Side-chain changes in a minibinder against a Variovorax LysR regulator

The target was a DNA-binding transcriptional regulator of the LysR family from Variovorax, with this sequence: MKQFEFTTLKLFLAVADGGSLTTAADKCNIAIAALSKRISDLEASAGTRFFERRARGMSLTPAGRALLQHAREIIYGVERMQSDLLLYSRGIHGLLRIAATASAVAEFLPQELRSFSDAHPEVAIDLTEGTSQKVVEAVLDGRADLGIFLEPVAGNGLVTFPYRRDELCVVVPRGHHLTAQARVRFAETLVYGHIGTETQSSLSQKLMAEGGVDYRVRIRVGSVDAACRMVHAGLGICIAPRLIVENYRDCFSIALVGLDEPWAARQMLVGARSKQGLSGAARAFLRRCVGAGAAQPQRHSPGPIGRAAAAEVSCAAKDLSHEAKHKGPPPSYDPVFPHEDPETTHE

The starting design was a minibinder of 94 residues: MYEEARAFAYAVTAYLFFDSDVNYKLKFEIDEDEYMLYIDIILISRNERHAREALRRIKRMVEDFRREHPDIRVRVEVSYLNLNTGKQTPLEVI

A model of the two together, with the target as the first chain:
């Protein structure tokens, strides 16, 4: 097999992400015929196909999925190298890349980053916000050093530790009928129009489909802030993290109602790819997060421990039904069951 | 019981991750009916001395946990994978 060229890996990635030769050729400013030939030559050199041609585009074979993962790591590794070298030319002596959910960014990370920056003033911080799934992907792909995300999203391939807990609640206009109770079941909210966010929508839609209750998303918005503004205007109710929306009660005519569901209590995790390859800045920040998590009570925990990765030796914790027990424990309210009260999805 | 046992398993994991000179694999299981915590650890190193140092620290952590939570039984199985030979050998059951 010939050695892989970096340009060819970039073109392979562009085809895989775009799903078609036409889209990738346009993005990469290359003739479709030249792109097609480079992909075919790559497949011939490897002795296997990476794509299957469909009526409308391309899909990956299993070998293609394996190559895609490796290609992403290589390409992002070069980009990190280039970014790090640029920082040295500007006198910056480290970069910490964090991917995190909106709730982590809004509630916990400002204090954590302030404390870290005071101790490590020479380290620049690059914080990227995304869904829990996108956070995990960024860490796996090497685009972020650390990820902070919510169960039940699996951190497969990451070493994870408990970080913080969050609680979903129902956000309603002041004086709403639901405020007559301190806590309500999710089903009791389904007769009202909901203001949806992306993460709330996916889990709420699943529960509605299974429960058969008339559930209506009146308006979809991209943030908890926007959702609370819609609730303030009387356009519906929403499910949101309590720690975020508590700050809005001073600004909006809203009330918070507890959500009496096991899945409303959420466990936030911090994760890294491996012990080795983690920069000193990333190790220091991760240690702070792990220390913060150890100081908090934990309830309705997920299943077994997060994994630790060795350098070239896979570190995985999981396999469990190892011993000598006649009965398993009762089902815990772990990642399969989102927590109590409001928004049921990841942020 | 569940929360304390889980916190201990994560404390052992944090030690191995941040403060030990070894790599590792760690699995744990909590049996709430039997008040039992199982931890299986493979210590991974080219230098057996580093694995034995980690073992000594884990033993102290288990002793402290047992003192603080005598109602929770703990079984920790530790083995050593030598990266130079590829052989995995048992070290101790704690």
């Amino acid at each position: 097999m010939k050695q892989f060229e970096f340009t060819t890996l970039k073109l392979f990635l562009a085809v895989a992400d775009g799903g078609s030769l036409t889209t990738a050729a346009d993005k990469c400013n290359i003739a479709i015929a030249a792109l097609s030939k480079r992909i075919s030559d790559l497949e011939a050199s490897a002795g296997t196909r990476f794509f299957e041609r469909r009526a409308r585009g391309m899909s990956l074979t299993p070998a293609g999925r394996a190559l895609l993962q490796h290609a992403r790591e290589i390409i992002y590794g070069v980009e990190r190298m280039q970014s790090d070298l640029l920082l040295y030319s500007r006198g910056i002596h480290g970069l910490l890349r964090i991917a995190a959910t909106a709730s982590a960014v809004a509630e916990f990370l400002p204090q954590e980053l302030r404390s870290f920056s005071d101790a490590h003033p020479e380290v620049a911080i690059d914080l990227t916000e995304g869904t829990s799934q996108k956070v995990v992907e960024a860490v796996l792909d090497g685009r972020a050093d650390l990820g902070i995300f919510l169960e039940p999203v699996a951190g497969n391939g990451l070493v994870t530790f408990p970080y913080r807990r969050d609680e979903l609640c129902v956000v309603v206009p002041r004086g709403h009928h639901l405020t007559a109770q301190a806590r309500v079941r999710f089903a009791e909210t389904l007769v009202y129009g909901h203001i949806g966010t992306e993460t709330q929508s996916s889990l709420s839609q699943k529960l509605m489909a299974e429960g058969g209750v008339d559930y209506r998303v009146r308006i979809r918005v991209g943030s908890v802030d926007a959702a609370c503004r819609m609730v303030h205007a009387g356009l519906g109710i929403c499910i949101a993290p309590r720690l975020i929306v508590e700050n809005y009660r001073d600004c909006f005519s809203i009330a918070l109602v507890g959500l009496d569901e096991p899945w409303a209590a959420r466990q936030m995790l911090v994760g890294a790819r491996s012990k080795q390859g983690l920069s000193g800045a990333a190790r220091a920040f991760l240690r702070r997060c792990v220390g913060a998590g150890a100081a908090q009570p934990q309830r309705h925990s997920p299943g077994p421990i997060g994994r630790a990765a060795a350098a070239e030796v896979s570190c995985a914790a999981k396999d469990l039904s190892h011993e000598a027990k006649h009965k398993g424990p009762p089902p815990s309210y772990d990642p399969v069951f989102p927590h109590e009260d409001p928004e049921t999805t990841h942020e | 019981m569940y929360e304390e046992a889980r916190a201990f398993a994560y404390a052992v994991t944090a030690y191995l991750f941040f403060d030990s000179d070894v790599n590792y694999k760690l699995k744990f299981e909590i049996d709430e009916d039997e008040y039992m915590l199982y931890i299986d650890i493979i210590l991974i190193s080219r230098n057996e001395r580093h694995a034995r140092e980690a073992l000594r620290r884990i033993k102290r952590m288990v002793e402290d946990f047992r003192r603080e939570h005598p109602d929770i039984r703990v079984r920790v199985e530790v083995s050593y994978l030598n990266l130079n030979t590829g052989k995995q050998t048992p070290l101790e059951v704690i």

The binder's first helix lay against a largely hydrophobic site formed by target Val159, Phe161, Pro162, Leu278, Leu286 and Val290, with the positively charged Arg165, Lys275 and Arg287 nearby. Every complex here was computationally modelled, and every binding outcome was a prediction rather than a measurement. Each round changed the best design so far, the incumbent, and was judged against it.

1. We begin with G86A, at a glycine in the binder's fourth strand that had no stable contact with the target. With G86A in place, predicted binding was about the same as for the incumbent. The binder took a different pose, but the alanine found no lasting partner either, and the change was not kept.

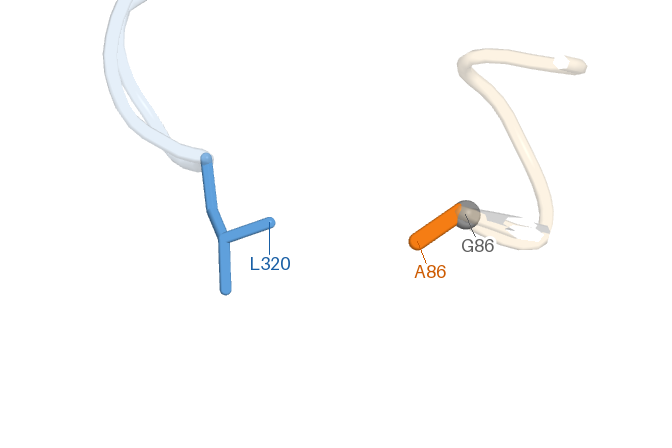
G86A near target Leu320, with the old binder overlaid on the new pose, the old side chain in gray, the new in orange and the target in blue. Dashes in these pictures mark polar contacts in a single prediction; the text counts only contacts that most of the models share.

2. Next came Y10V, F17V, L26I and E29W together. Binder Tyr10 had rested on target Phe161 and Pro162, and Phe17 had nestled among target Val159, Phe161, Ser274, Lys275, Leu278 and Leu286. In the binder's first strand, Leu26 had no regular partner and Glu29 only grazed target Lys325. The changes left the design a much weaker binder in the prediction. No reliable pose emerged. Valines probably could not fill the space left by the rings, though no single change could be blamed.

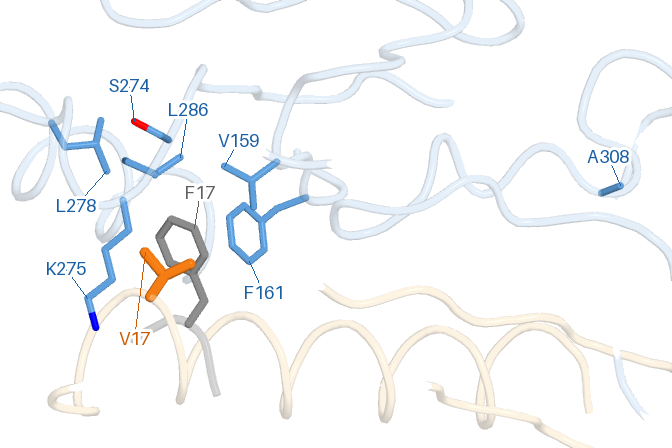
F17V among target residues including Val159, Phe161, Leu278 and Leu286.

3. E3Q removed the charge from Glu3, early in the binder's first helix, which had formed a salt bridge with target Arg165 and leaned on Gln298 and Arg299. Introduced into this binder, it was a neutral change for predicted binding. In a different pose, the glutamine kept none of those contacts, suggesting that they were dispensable.

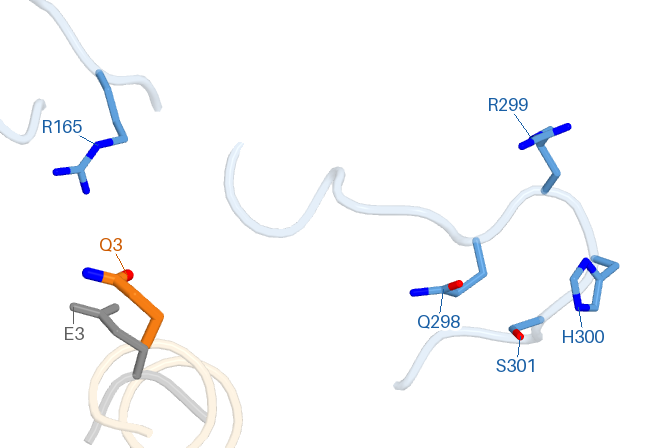
E3Q with target Arg165, Gln298 and Arg299.

4. This round combined R6Y, A14I, D19L and I44A. On the binder's first helix, Arg6 had sat near the like charge of target Arg165, Ala14 had brushed target Phe161 and Val290, and Asp19 had paired with target Arg287. Ile44, in the second strand, had no consistent contact. When introduced, the set severely impaired computed binding. The model could not place the binder with confidence; a lost salt bridge and crowding at position 14 were both plausible causes.

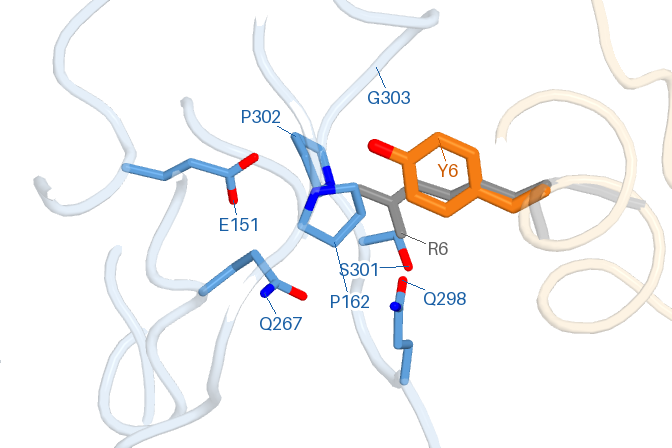
R6Y overlaid on the earlier pose, near target Glu151, Pro162 and Gln267.

5. F18Y added a hydroxyl to Phe18 of the binder's first helix, which had lain against target Leu286, Arg287 and Val290 and made a backbone hydrogen bond to Arg283. After F18Y, the predicted affinity was far lower. No dependable pose remained, so the reason was an inference: this greasy patch may have offered the hydroxyl neither room nor a partner.

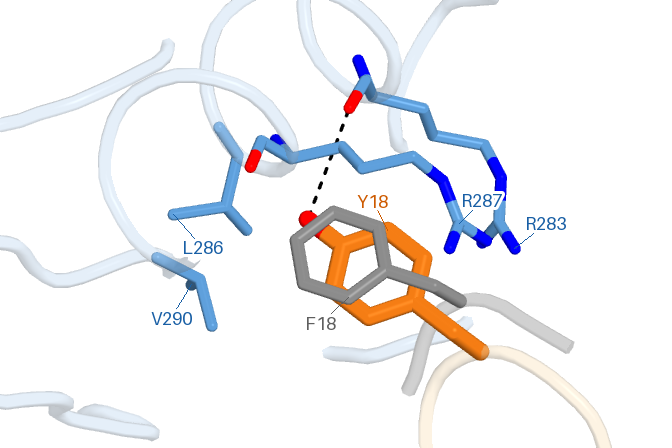
F18Y with target Arg283, Leu286, Arg287 and Val290.

6. E29V replaced the binder glutamate that had skimmed target Lys325. With valine in place, modelled binding roughly matched the incumbent's. The pose shifted and the valine made no persistent contact, as might be expected on the fringe of an interface.

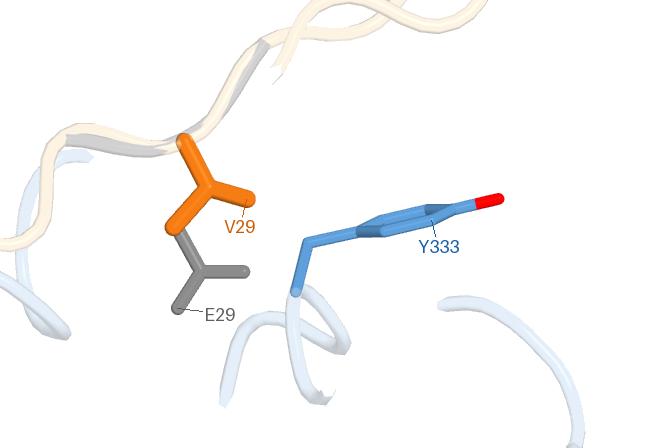
E29V near target Tyr333, with the old binder overlaid on the new pose.

7. Then came F17R, D19Q, K25Q and D40N. Binder Phe17 had occupied the hydrophobic pocket and Asp19 had bridged to target Arg287, while the binder's strand residues Lys25 and Asp40 had no settled partners. Together the changes left a far weaker predicted binder. Its placement was uncertain. A charge in the pocket was a likely culprit, but the missing salt bridge could also have mattered.

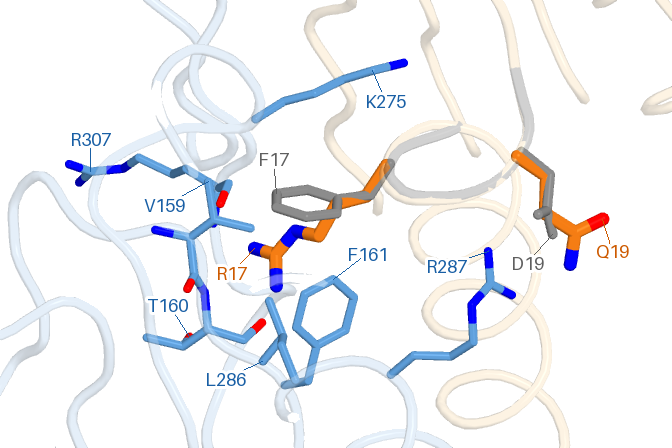
F17R and D19Q overlaid on the earlier pose, with target Phe161, Lys275, Leu286 and Arg287.

8. F17W alone enlarged the binder ring that had sat among target Val159, Phe161, Leu278 and Leu286. It was a large setback for predicted binding. Again there was no trustworthy pose. Tryptophan was presumably too bulky, and a pocket closely matched to phenylalanine would also fit the valine and arginine results. The starting design remained the incumbent.

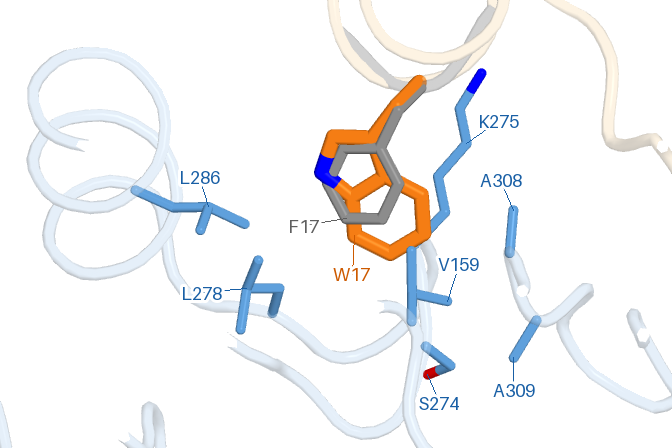
F17W overlaid on the earlier pose, with target Val159, Lys275, Leu278 and Leu286.

9. T13Q lengthened the side chain of Thr13, in the binder's first helix, which had rested on target Phe161. When introduced, it greatly improved predicted binding, and this design became the incumbent. The glutamine still touched Phe161 and added a hydrogen bond to the backbone of target Thr160, probably because it could reach farther. As the pose shifted, binder Arg6 also gained a hydrogen bond to target Gln267.

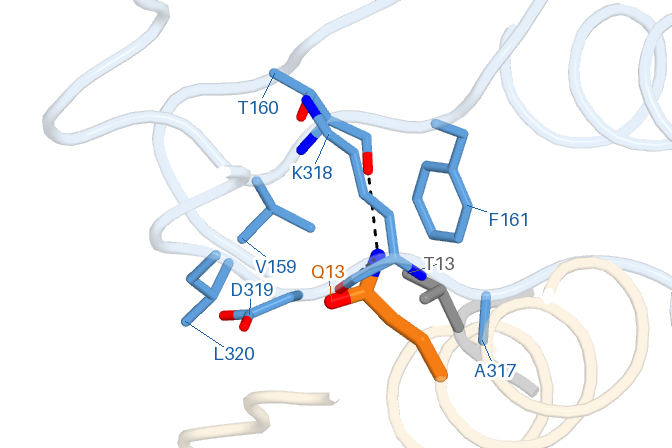
T13Q with target Val159, Thr160 and Phe161.

10. I44Y put a ring on the binder's second strand, where the isoleucine had not engaged the target steadily. Afterward, the expected affinity was about the same. The pose moved, but the tyrosine was no more engaged, and it was not kept.

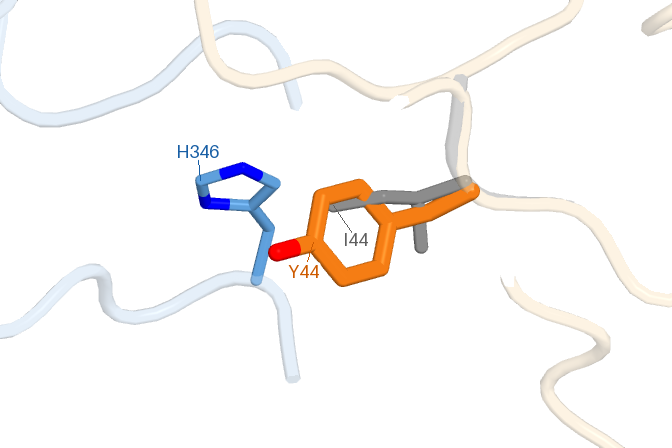
I44Y near target His346, with the old binder overlaid on the new pose.

11. S20Y, N23S, Y24F and K27H altered a binder loop and the first strand. Ser20 had hydrogen-bonded to target Lys275 through backbone and side chain. Asn23 and Tyr24 had lightly touched target Gln276 and Val159, respectively, and Lys27 had no fixed partner. With these changes in place, predicted binding was weaker, and the incumbent stood. In a shifted pose, Tyr20 kept only the backbone bond, and binder Arg6 lost target Gln267. Those losses may have outweighed new contacts from binder Phe24 and Phe17 to target Lys275, and from Gln13 to target Val159.

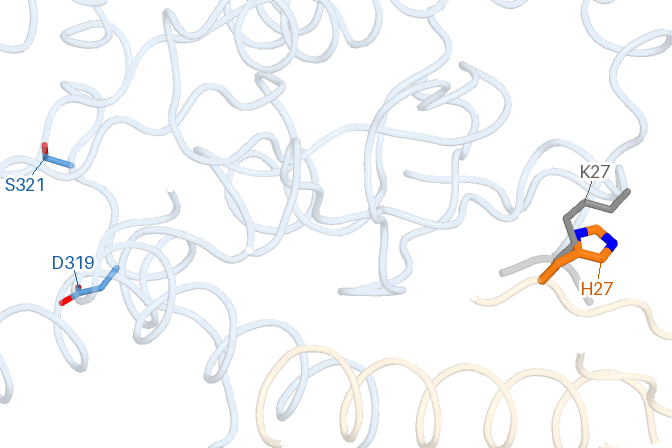
K27H near target Asp319 and Ser321.

12. Y2R, Q13R, Y24F and K25E came together. Binder Gln13 had engaged target Thr160 and Phe161, Tyr24 had grazed target Val159, and Tyr2 and Lys25 had lacked stable contacts. The set left a stronger predicted binder, the new incumbent. In a different pose, Arg13 kept the glutamine's contacts and also lay along target Val159, while Glu25 formed a salt bridge with target Arg65. Arg2 stayed free and Phe24 remained marginal. The added packing and charge pairing were plausible reasons, though neither was tested alone.

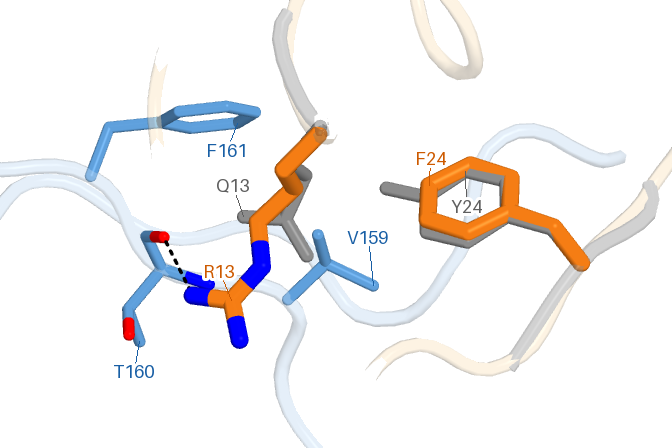
Q13R and Y24F with target Val159, Thr160 and Phe161, the old binder overlaid on the new pose.

13. Next were R13K, F18N, L83Q and Q88F. Binder Arg13 had held the target's Val159 to Phe161 stretch, and Phe18 had covered the patch around target Leu286. The loop residue Leu83 had met target Ala66 and Gln69, and Gln88, in the fourth strand, had touched target Pro62 and hydrogen-bonded to Arg65. Introduced together, the changes were a major setback for computed binding. The pose differed, with Lys13 preserving the arginine's contacts but Asn18 losing target Leu286 and Val290. Gln83 and Phe88 also lost the old partners, so reduced packing seemed the likeliest cause.

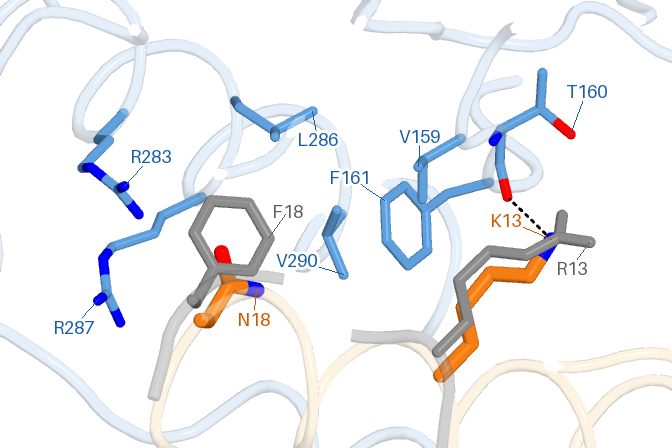
F18N and R13K with target Val159, Thr160, Phe161, Leu286, Arg287 and Val290.

14. E3P replaced binder Glu3, which by now only brushed target Arg165. After E3P, the predicted affinity was essentially unchanged, and the incumbent stayed. The pose shifted, the proline skimmed target Gln298, Arg299 and His300, and binder Arg46 lost a hydrogen bond to target His70. Proline was perhaps tolerated because it sat so near the start of the helix.

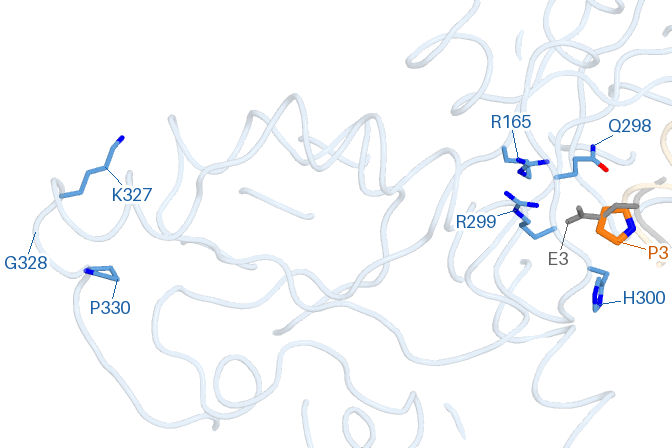
E3P with target Arg165, Gln298, Arg299 and His300.

The best design overall came from round 12. It carried Y2R, T13R, Y24F and K25E relative to the start, and was predicted to bind far better, with a confidently modelled interface: MREEARAFAYAVRAYLFFDSDVNFELKFEIDEDEYMLYIDIILISRNERHAREALRRIKRMVEDFRREHPDIRVRVEVSYLNLNTGKQTPLEVI

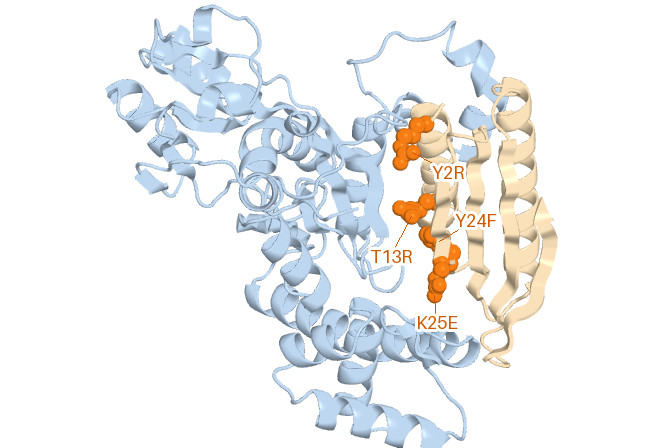
The whole final complex, with the target in pale blue, the binder in pale orange and side chains that differ from the start as orange spheres.

So what did this target want? The predictions favored an aromatic face on the binder's first helix: Tyr10 on target Phe161 and Pro162, Phe17 in the hydrophobic pocket, and Phe18 against target Leu286 and Val290. At position 13 they favored a long hydrogen-bond donor, such as glutamine or arginine, that reached the backbone of target Thr160.

Around that core, the favored design paired binder Arg6, Asp19 and Glu25 with target Glu151, Arg287 and Arg65, respectively, and kept Ser20 bonded to target Lys275. Binder Ile42, Ile44, Leu81 and Leu83 covered the target helix from Pro62 to Gln69, though their separate contributions were not established. Single changes at binder positions 3, 29 and 86 mattered little. Above all, the predictions argued against disturbing Phe17 or Phe18, where even a larger ring or an added hydroxyl, respectively, was very costly.